# Designing a Minibinder Against the DjlA N-Terminal Domain

Our target is the N-terminal domain of DjlA from Cytophaga, a co-chaperone of the DnaJ family. Every structure and every outcome in this talk is computed; nothing has been measured at the bench.

Target sequence: MLTLFATKKTQTHKSHIMNLVQLAKADGKISKSESGLLIKIGERNGVSAEEVFEMVDASDDFFYKKPETDEQRFDQLYDLVEMMRIDGEVSPKEVAYTIGIAEKMGIRKAVAWILIQSIVEGQSLGKSRKALKHKAAEYLFI

The starting design is a 65-residue minibinder, a small protein built from helices.

Starting binder sequence: MTYKEGGKELKRMYEEVKNDPKLLKEFEKFGDKFADYVEKNPDKNDEYQKEVKKRFDEIIKKIKQ

The two are predicted to dock like this:
Amino acid sequence: MLTLFATKKTQTHKSHIMNLVQLAKADGKISKSESGLLIKIGERNGVSAEEVFEMVDASDDFFYKKPETDEQRFDQLYDLVEMMRIDGEVSPKEVAYTIGIAEKMGIRKAVAWILIQSIVEGQSLGKSRKALKHKAAEYLFI
Amino acid sequence: MTYKEGGKELKRMYEEVKNDPKLLKEFEKFGDKFADYVEKNPDKNDEYQKEVKKRFDEIIKKIKQ
């Protein structure tokens, strides 16, 4: 409940981290690799490692705050794809969960499928987040 | 179906129609239904994908006439 008085920006960042935590839990225990990625993403978004650990242990609902811009939507989806892929295998459950999150963020389902494919392909080819974000603008405005 | 197969087909369709607003609108209607079906019917993906592609190609051909 401490986040009730948090700013919109802080709630959006924590909402993103919670989505990542829930995705990492989708197949059971959170691995060491997943924990490390969660902390790295948390730091980039102003969420301390302590807060990330508390979210991993939490089972309660929190107030969800969706991203407000297409740039934020892409960055959040990119992180979700990175989490899905960290252990090398991608489960259908993780894909379905990620599509559901994308819809909550305001991305049409078909667009989310296109973006996930584009991010996976781009990461495999060594392309940067910036390059993929620039290219993704074609899809987010349809 | 895997995200790779569904995403590839949707991306291909988008690239064919992205510069035509009327066709893009049809893609929007079609793409969401395609994605939803694939999620709910993983064991029938190849058959459904073929049928849905056929329907999409028919729509595109009709509009381009």

How does it sit on the target? The model can't say with any confidence, so we begin without a trustworthy interface. Each mutant is built on the best design so far, which I'll call the incumbent.

## A35→W + D36→Q + V38→M

We open in the binder's helix 2. A35 becomes a large aromatic, D36 loses its charge, and V38 becomes a longer, flexible side chain. What the old residues touch is unknown, because the incumbent has no reliable placement.

In silico, the triple mutant's predicted affinity declines relative to the incumbent's, so the starting design stays. The mutant has no dependable placement either, and the contacts can't tell us why it slips.

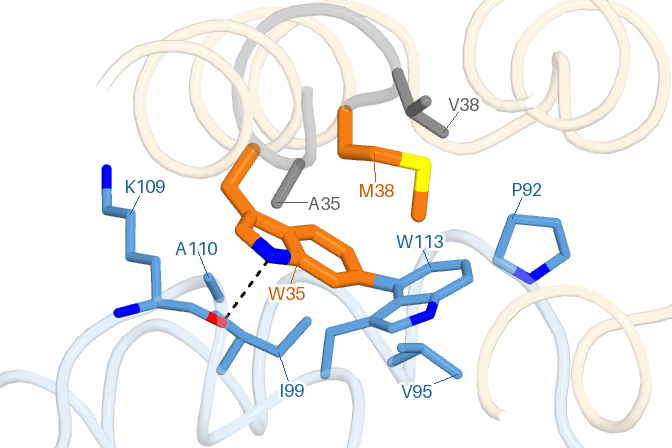
Close-up of A35→W and V38→M near target residues P92, V95, I99, K109, A110 and W113, with the old side chains gray, the new ones orange and the target's residues blue. Here and below, any dashes link polar atoms that lie close in one sampled model; the text goes by what most predictions agree on, which may be fewer bonds.

## F27→Q + E39→D

Still in helix 2, F27 swaps an aromatic ring for a polar amide, while E39 keeps its charge on a shorter side chain. Again, the old contacts are unknown.

Now, when it comes to F27→Q + E39→D, predicted binding to the target gets worse, and the starting design is kept. No trusted pose emerges, so the cause stays open.

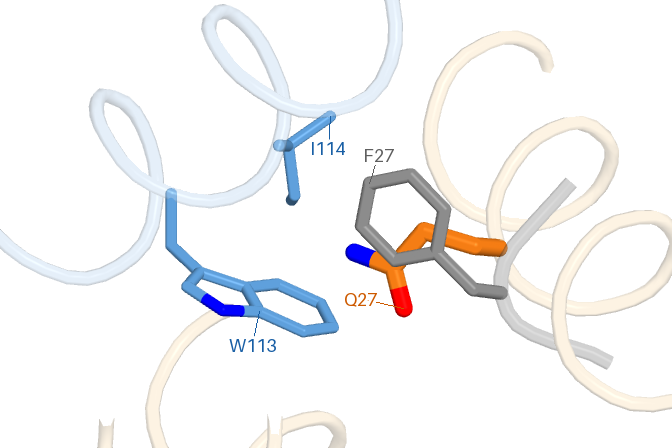
Close-up of F27→Q near target residues W113 and I114, with the old binder laid onto the new pose.

## G6→A + A35→V + E39→F

This mutant adds a methyl group at G6 in helix 1, enlarges A35 to valine, and trades the charged E39 for phenylalanine. There are still no reliable old contacts to lose.

Swap in all three and the binder ends up, by prediction, a far stronger binder. This is the new incumbent, and it has a confident interface. F39 nestles against the target's P92, V95, A96, I99 and W113. V35 meets I99, K109, A110 and W113, while A6 only grazes W113. The likely reason is greasy side chains meeting a largely greasy surface, though the three mutations aren't separated.

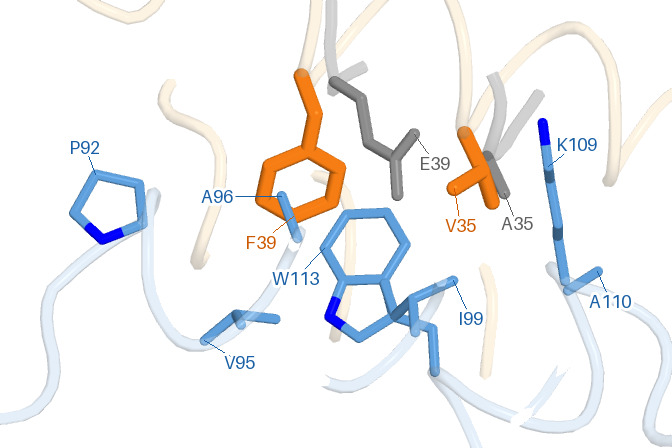
Close-up of E39→F and A35→V near target residues P92, V95, A96, I99, K109, A110 and W113.

## G7→V + R12→K

Now we have contacts to reason with. In helix 1, G7 uses its backbone to hydrogen-bond the target's Q117. R12 has no lasting contact, and lysine preserves its positive charge.

Relative to the incumbent, G7→V + R12→K is predicted to weaken the association with the target severely. The incumbent stands, and the mutant's placement is no longer reliable. Valine's added bulk may crowd the backbone's approach to Q117; R12→K looks the milder change, but the pair isn't split.

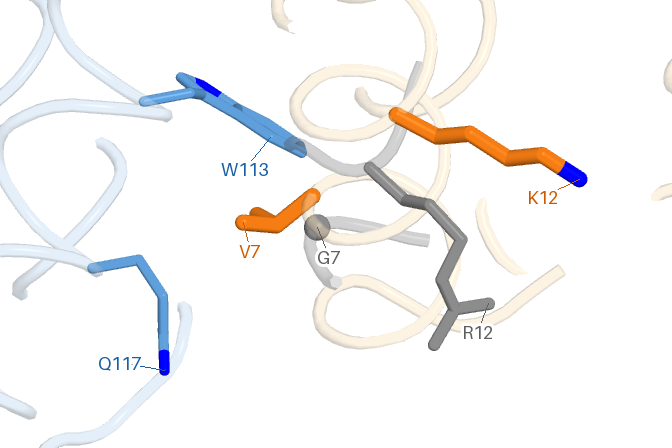
Close-up of G7→V and R12→K near target residues W113 and Q117.

## K4→E + G7→V

G7→V returns with a different partner. K4, near the start of helix 1, has no steady contact in the incumbent, and glutamate reverses its charge. G7 still offers its backbone bond to Q117.

Comment attached to K4→E + G7→V: in the model, it seems to hurt binding badly. We keep the incumbent, as this mutant also loses its confident pose. Bulk at position 7 is again a plausible culprit, but the charge reversal could contribute.

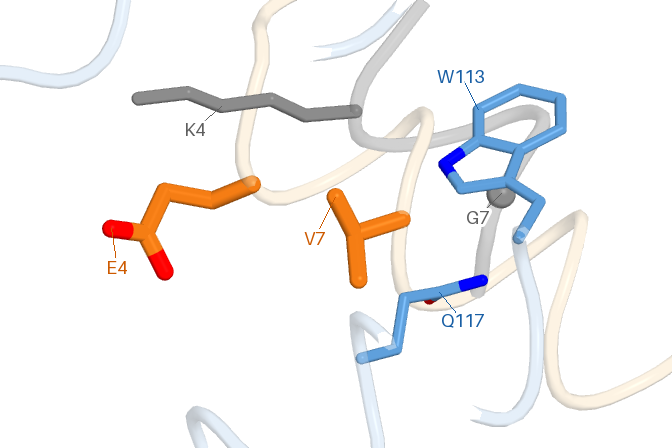
Close-up of G7→V and K4→E near target residues W113 and Q117, with the variant laid onto the earlier design's pose.

## L10→I + Y14→S + K18→T

Three helix 1 residues change together. L10 rests against the target's A110 and W113, Y14 against I114 and Y139, and K18 forms a salt bridge with E138.

In silico, this mutant's predicted affinity falls far below the incumbent's, which remains in place. None of the three contacts survives in a pose we can trust. Y14→S gives up a whole aromatic ring, perhaps the largest loss here, but no single mutation can be blamed.

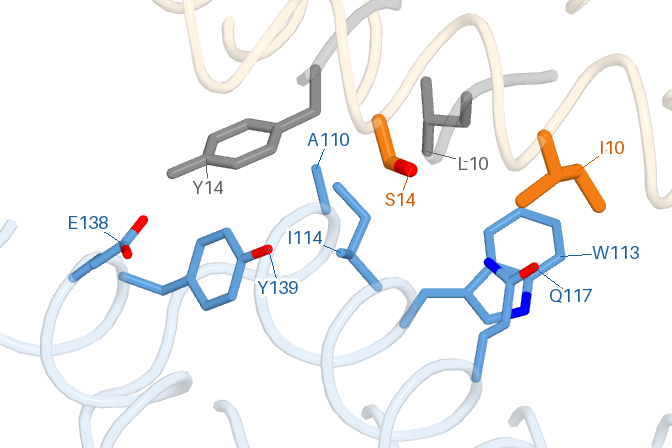
Close-up of L10→I and Y14→S near target residues A110, W113, I114, Q117, E138 and Y139, with the variant laid onto the earlier design's pose.

## A6→I + K18→E

Here A6, which only brushes W113, becomes bulky isoleucine. K18, paired with the target's E138, becomes negative.

Now, when it comes to A6→I + K18→E, predicted binding gets much worse, and the incumbent holds. I6 does press more fully on W113, joined by Y3, and K8 now rests on Q117. But E18 has no steady contact, the backbone bonds from G7 and K8 to Q117 vanish, and so does E15's hydrogen bond to Y139. A negative residue facing E138 likely repels it, though the lost backbone bonds may matter as much.

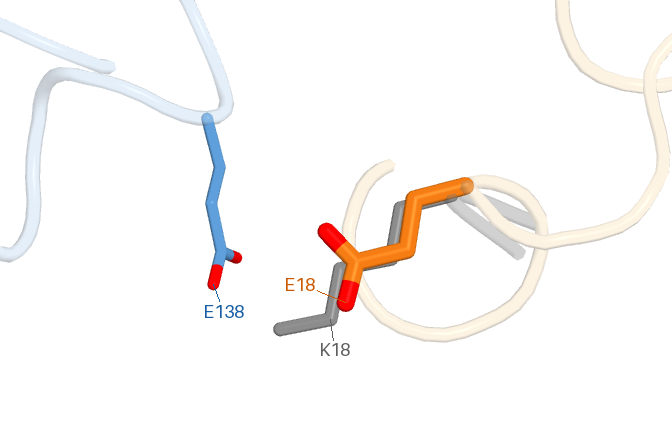
Close-up of K18→E near target residue E138.

## E28→I + D32→W + F39→Y

All three mutations lie in helix 2. E28 makes only light contact with R108, V111 and I142. D32 is busier: it salt-bridges R108, hydrogen-bonds the backbone of K109 and A110, and lies against K109. F39 fills its greasy site around W113.

Swap them in and the binder ends up a far weaker binder, according to the model. The incumbent stays, and the mutant has no confident pose. Tryptophan can't replace aspartate's negative charge beside R108, a likely part of the problem.

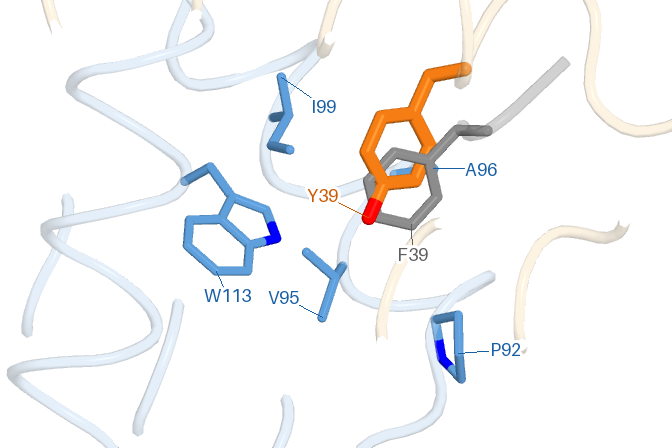
Close-up of F39→Y near target residues P92, V95, A96, I99 and W113.

## K11→M + F39→S

K11, in helix 1, touches the target's I114, hydrogen-bonds S118 and salt-bridges E121. Methionine is similar in length but uncharged. F39 becomes small, polar serine.

Relative to the incumbent, K11→M + F39→S is predicted to weaken the association drastically, so we go back to the incumbent. The interface can't be placed with confidence. Serine offers little to a greasy site, while methionine can't pair with E121; either loss could be responsible.

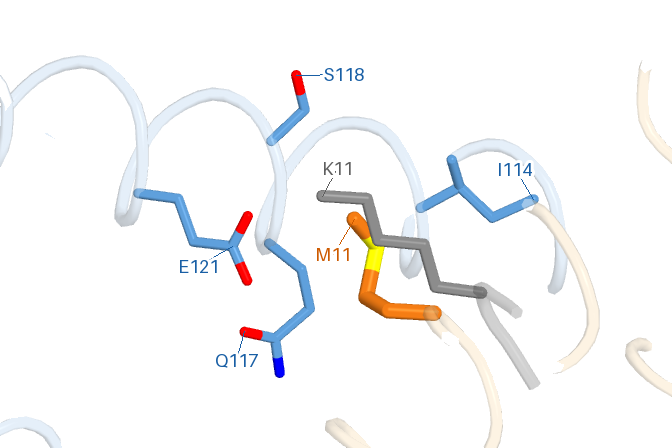
Close-up of K11→M near target residues I114, Q117, S118 and E121.

## A6→V + F39→L

This is a gentler pairing. A6, lightly touching W113, becomes valine. F39, set against P92, V95, A96, I99 and W113, becomes leucine, still greasy but without the ring.

Comment attached to A6→V + F39→L: it seems to hurt binding, by prediction, though less drastically than the last few mutants. The incumbent remains. V6 and Y3 gain contact with W113, Y3 also bonds to it through its backbone, and L10 reaches I114. L39 keeps its neighbors except P92. However, the backbone bonds from G7 and K8 to Q117 disappear, as does K11's bond to S118. Those losses may outweigh the gains.

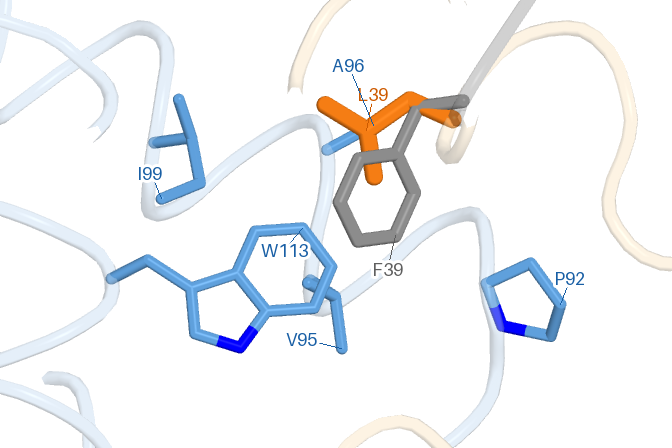
Close-up of F39→L near target residues P92, V95, A96, I99 and W113.

## G7→L + D32→E

G7 gains a large side chain where its backbone bonds Q117. D32 becomes glutamate: same charge, slightly longer. Does keeping the charge preserve the links to R108, K109 and A110?

In silico, the double mutant's predicted affinity declines steeply relative to the incumbent's, and the incumbent is retained. There is no reliable pose to show where those links go. Both new residues are larger, so both sites may be short of room, but the mutations aren't isolated.

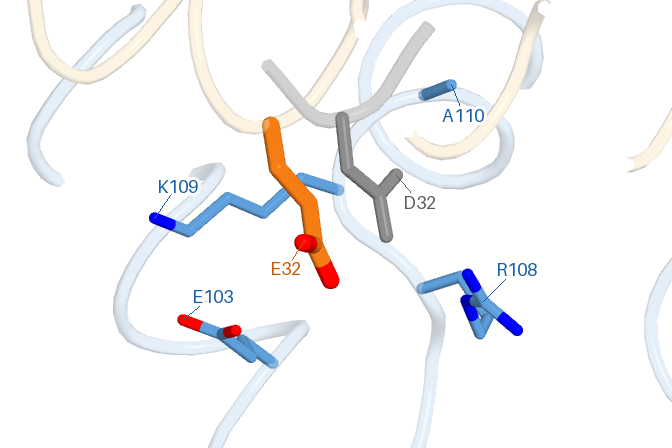
Close-up of D32→E near target residues E103, R108, K109 and A110, with the variant laid onto the earlier design's pose.

## F27→N + E28→I + F39→Y

F27 lies against the target's A110 and I114, and asparagine makes it polar. E28 has only its light contacts, and F39 again gains a hydroxyl group.

Now, when it comes to this trio, predicted binding gets far worse. The incumbent survives, and the mutant has no dependable placement. Asparagine is a poor match for greasy A110 and I114, which probably contributes, but the other two mutations cloud the picture.

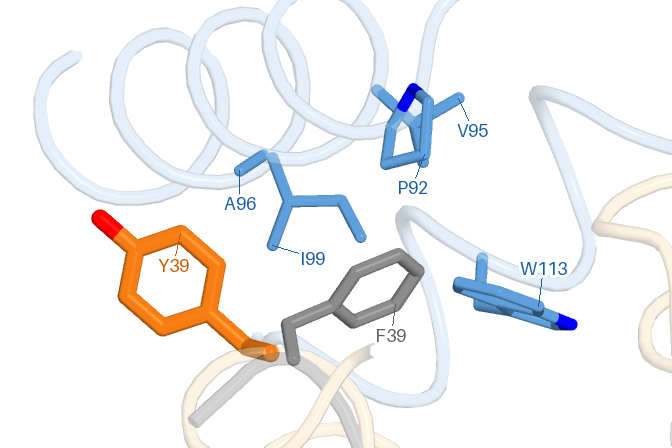
Close-up of F39→Y near target residues P92, V95, A96, I99 and W113.

## K11→E + D36→G + F39→L

Two charged contacts change here. K11, partnered with S118 and E121, turns negative. D36, which rests against K109 and salt-bridges it, loses its side chain. F39 becomes leucine once more.

Swap in all three and the binder ends up, in the computation, a far weaker binder. We hold on to the incumbent, since the mutant's pose isn't trustworthy. E11 would likely repel E121, and glycine can't pair with K109.

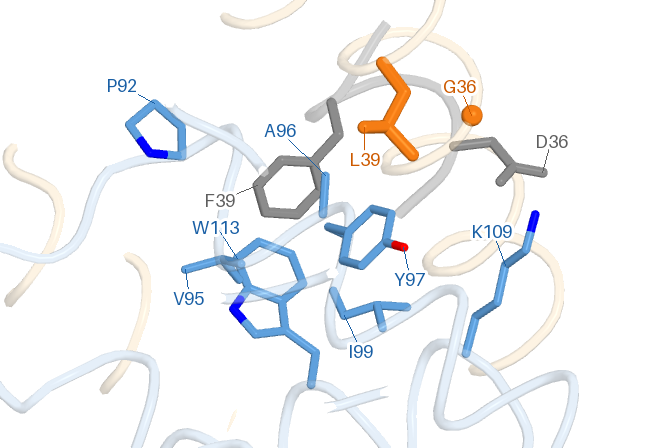
Close-up of F39→L and D36→G near target residues P92, V95, A96, Y97, I99, K109 and W113, with the variant laid onto the earlier design's pose.

## K18→S + D32→H

K18 gives up the charge that pairs with E138. D32, with its salt bridge to R108 and its hydrogen bonds to the backbone of K109 and A110, becomes histidine.

Relative to the incumbent, K18→S + D32→H is predicted to weaken the association greatly, so the incumbent is unchanged. This time there is a pose to read. S18 has no steady contact, and H32 keeps only its touch on K109, while Y14 gains a hydrogen bond to the backbone of Y139. The loss of both salt bridges is the likely reason.

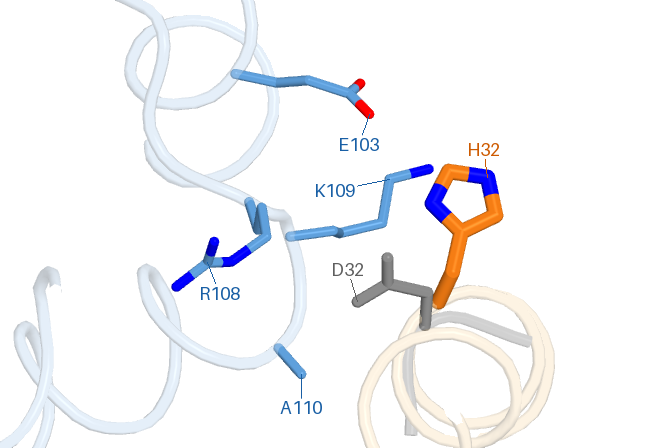
Close-up of D32→H near target residues E103, R108, K109 and A110.

## Y3→M + L24→A + D36→P

Y3 touches the target's P92, L24 touches I142 from helix 2, and D36 pairs with K109. Their replacements are a flexible chain, a small one and a proline.

Comment attached to Y3→M + L24→A + D36→P: it seems to hurt binding severely, by prediction. The incumbent carries on, and the mutant has no confident pose. Proline removes the charge facing K109 and tends to disrupt helices, so it is a strong suspect, though not an isolated one.

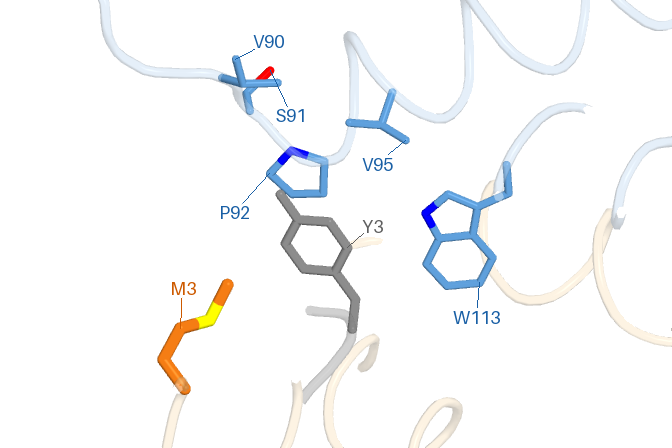
Close-up of Y3→M near target residues V90, S91, P92, V95 and W113, with the variant laid onto the earlier design's pose.

## K29→Y + N45→I

K29, in helix 2, lightly touches R108. N45, in helix 3, has no steady contact. They become tyrosine and isoleucine.

In silico, the double mutant's predicted affinity improves over the incumbent's, and it becomes the new incumbent. Y29 still makes only slight contact with R108. I45 now reaches P92, and nearby P42 settles against K93. The greasy match between I45 and P92 may help, but the two mutations aren't tested apart.

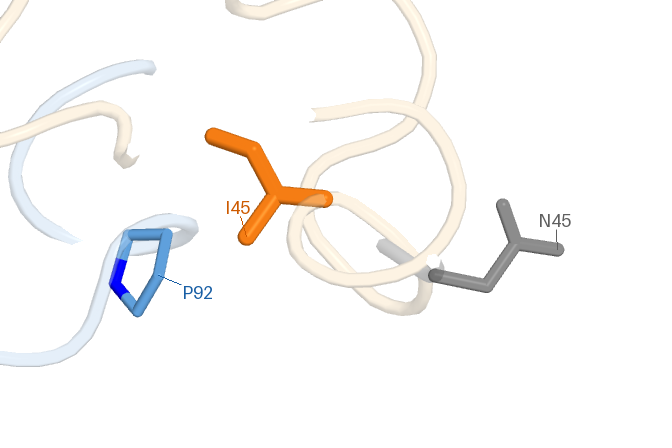
Close-up of N45→I near target residue P92, with the old binder laid onto the new pose.

## K18→M + G31→D

In this new incumbent, K18 merely grazes Y139, and G31, in helix 2, grazes A110. The mutations bring in a greasy chain and a negative charge.

Now, when it comes to K18→M + G31→D, predicted binding gets worse, and the incumbent stays. Yet the new residues do make contacts: M18 with E138 and Y139, D31 with A110 and, through a salt bridge, R108. Y14 also meets V111, and E15 meets Y139. Meanwhile K11 loses S118 and E121, and F27 loses A110. Those losses may cost more than the gains return.

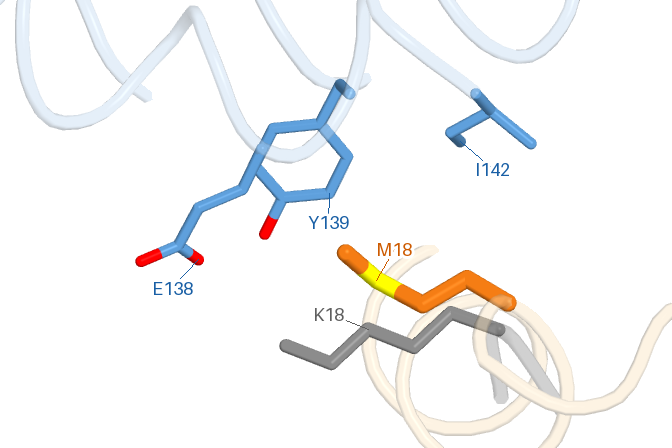
Close-up of K18→M near target residues E138, Y139 and I142.

## G7→Y + D32→Y

Two tyrosines arrive at once. One replaces G7, whose backbone bonds Q117. The other replaces D32, which holds R108, K109 and A110.

Swap them in and the binder ends up, by prediction, a far weaker binder, without a reliable pose. The incumbent is kept. Added bulk at both sites and the lost charge at 32 are plausible causes, not separable here.

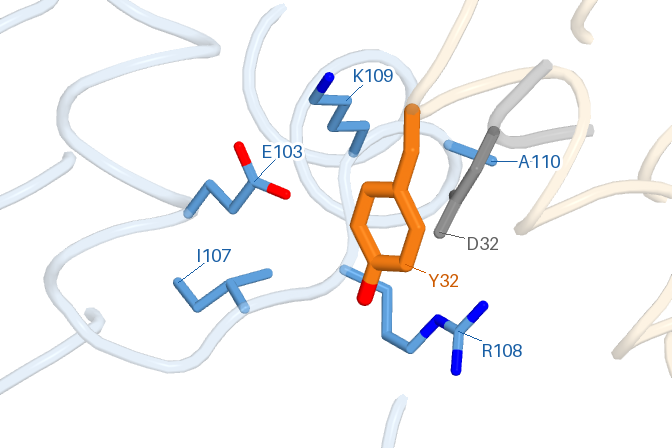
Close-up of D32→Y near target residues E103, I107, R108, K109 and A110, with the variant laid onto the earlier design's pose.

## The Design We End With

The overall best is the mutant that brought in K29→Y + N45→I, on top of G6→A + A35→V + E39→F. Its predicted binding is far better than the starting design's, and its modelled interface is confident.

Final binder sequence: MTYKEAGKELKRMYEEVKNDPKLLKEFEYFGDKFVDYVFKNPDKIDEYQKEVKKRFDEIIKKIKQ

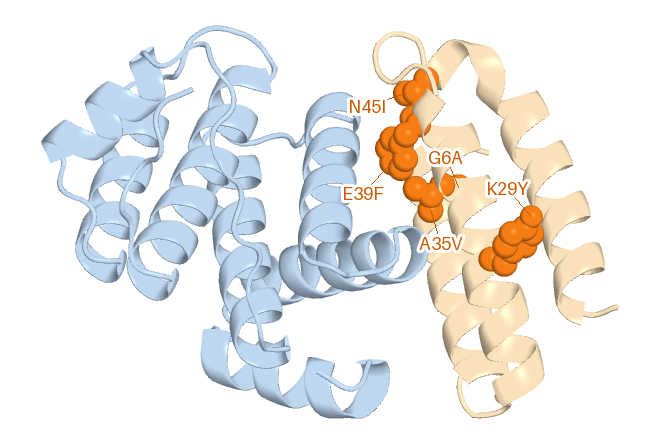
The whole final complex, with the target pale blue, the binder pale orange, and the side chains that differ from the start as orange spheres.

## What This Target Wants From a Binder

The predictions favor a greasy core with charged partners around it. At the center, the target's P92, V95, A96, I99 and W113 receive F39. Tyrosine, serine and leucine all fare worse there, though always alongside other mutations, so phenylalanine is the safest choice. V35, L10 and F27 extend this greasy contact toward A110, W113 and I114, and I45 adds a touch on P92.

Around that core, charge should match charge. D32 and D36 answer the target's positive R108 and K109, and every replacement tried at either position does worse. At 32 even glutamate fails, so charge alone may not be enough. K11 suits E121, and K4 pairs with E89 in the final model. Lysine at 18 is also favored, though its contact in the final model is slight.

Helix 1 needs to stay slim where it meets Q117. G7 and K8 bond that residue through their backbones. Valine, leucine and tyrosine at position 7 all coincide with large predicted losses, and bulkier residues at position 6 coincide with losing those bonds, even as they gain contact with W113.

So the predictions favor keeping F39 aromatic and free of polar groups, D32 and D36 negative, K11 positive, and G7 small. They also advise against judging a mutation by its new contacts alone, because several mutants gain some and still lose ground. Most of these mutations were tried in company, so each lesson is a well-supported suspicion rather than a proof.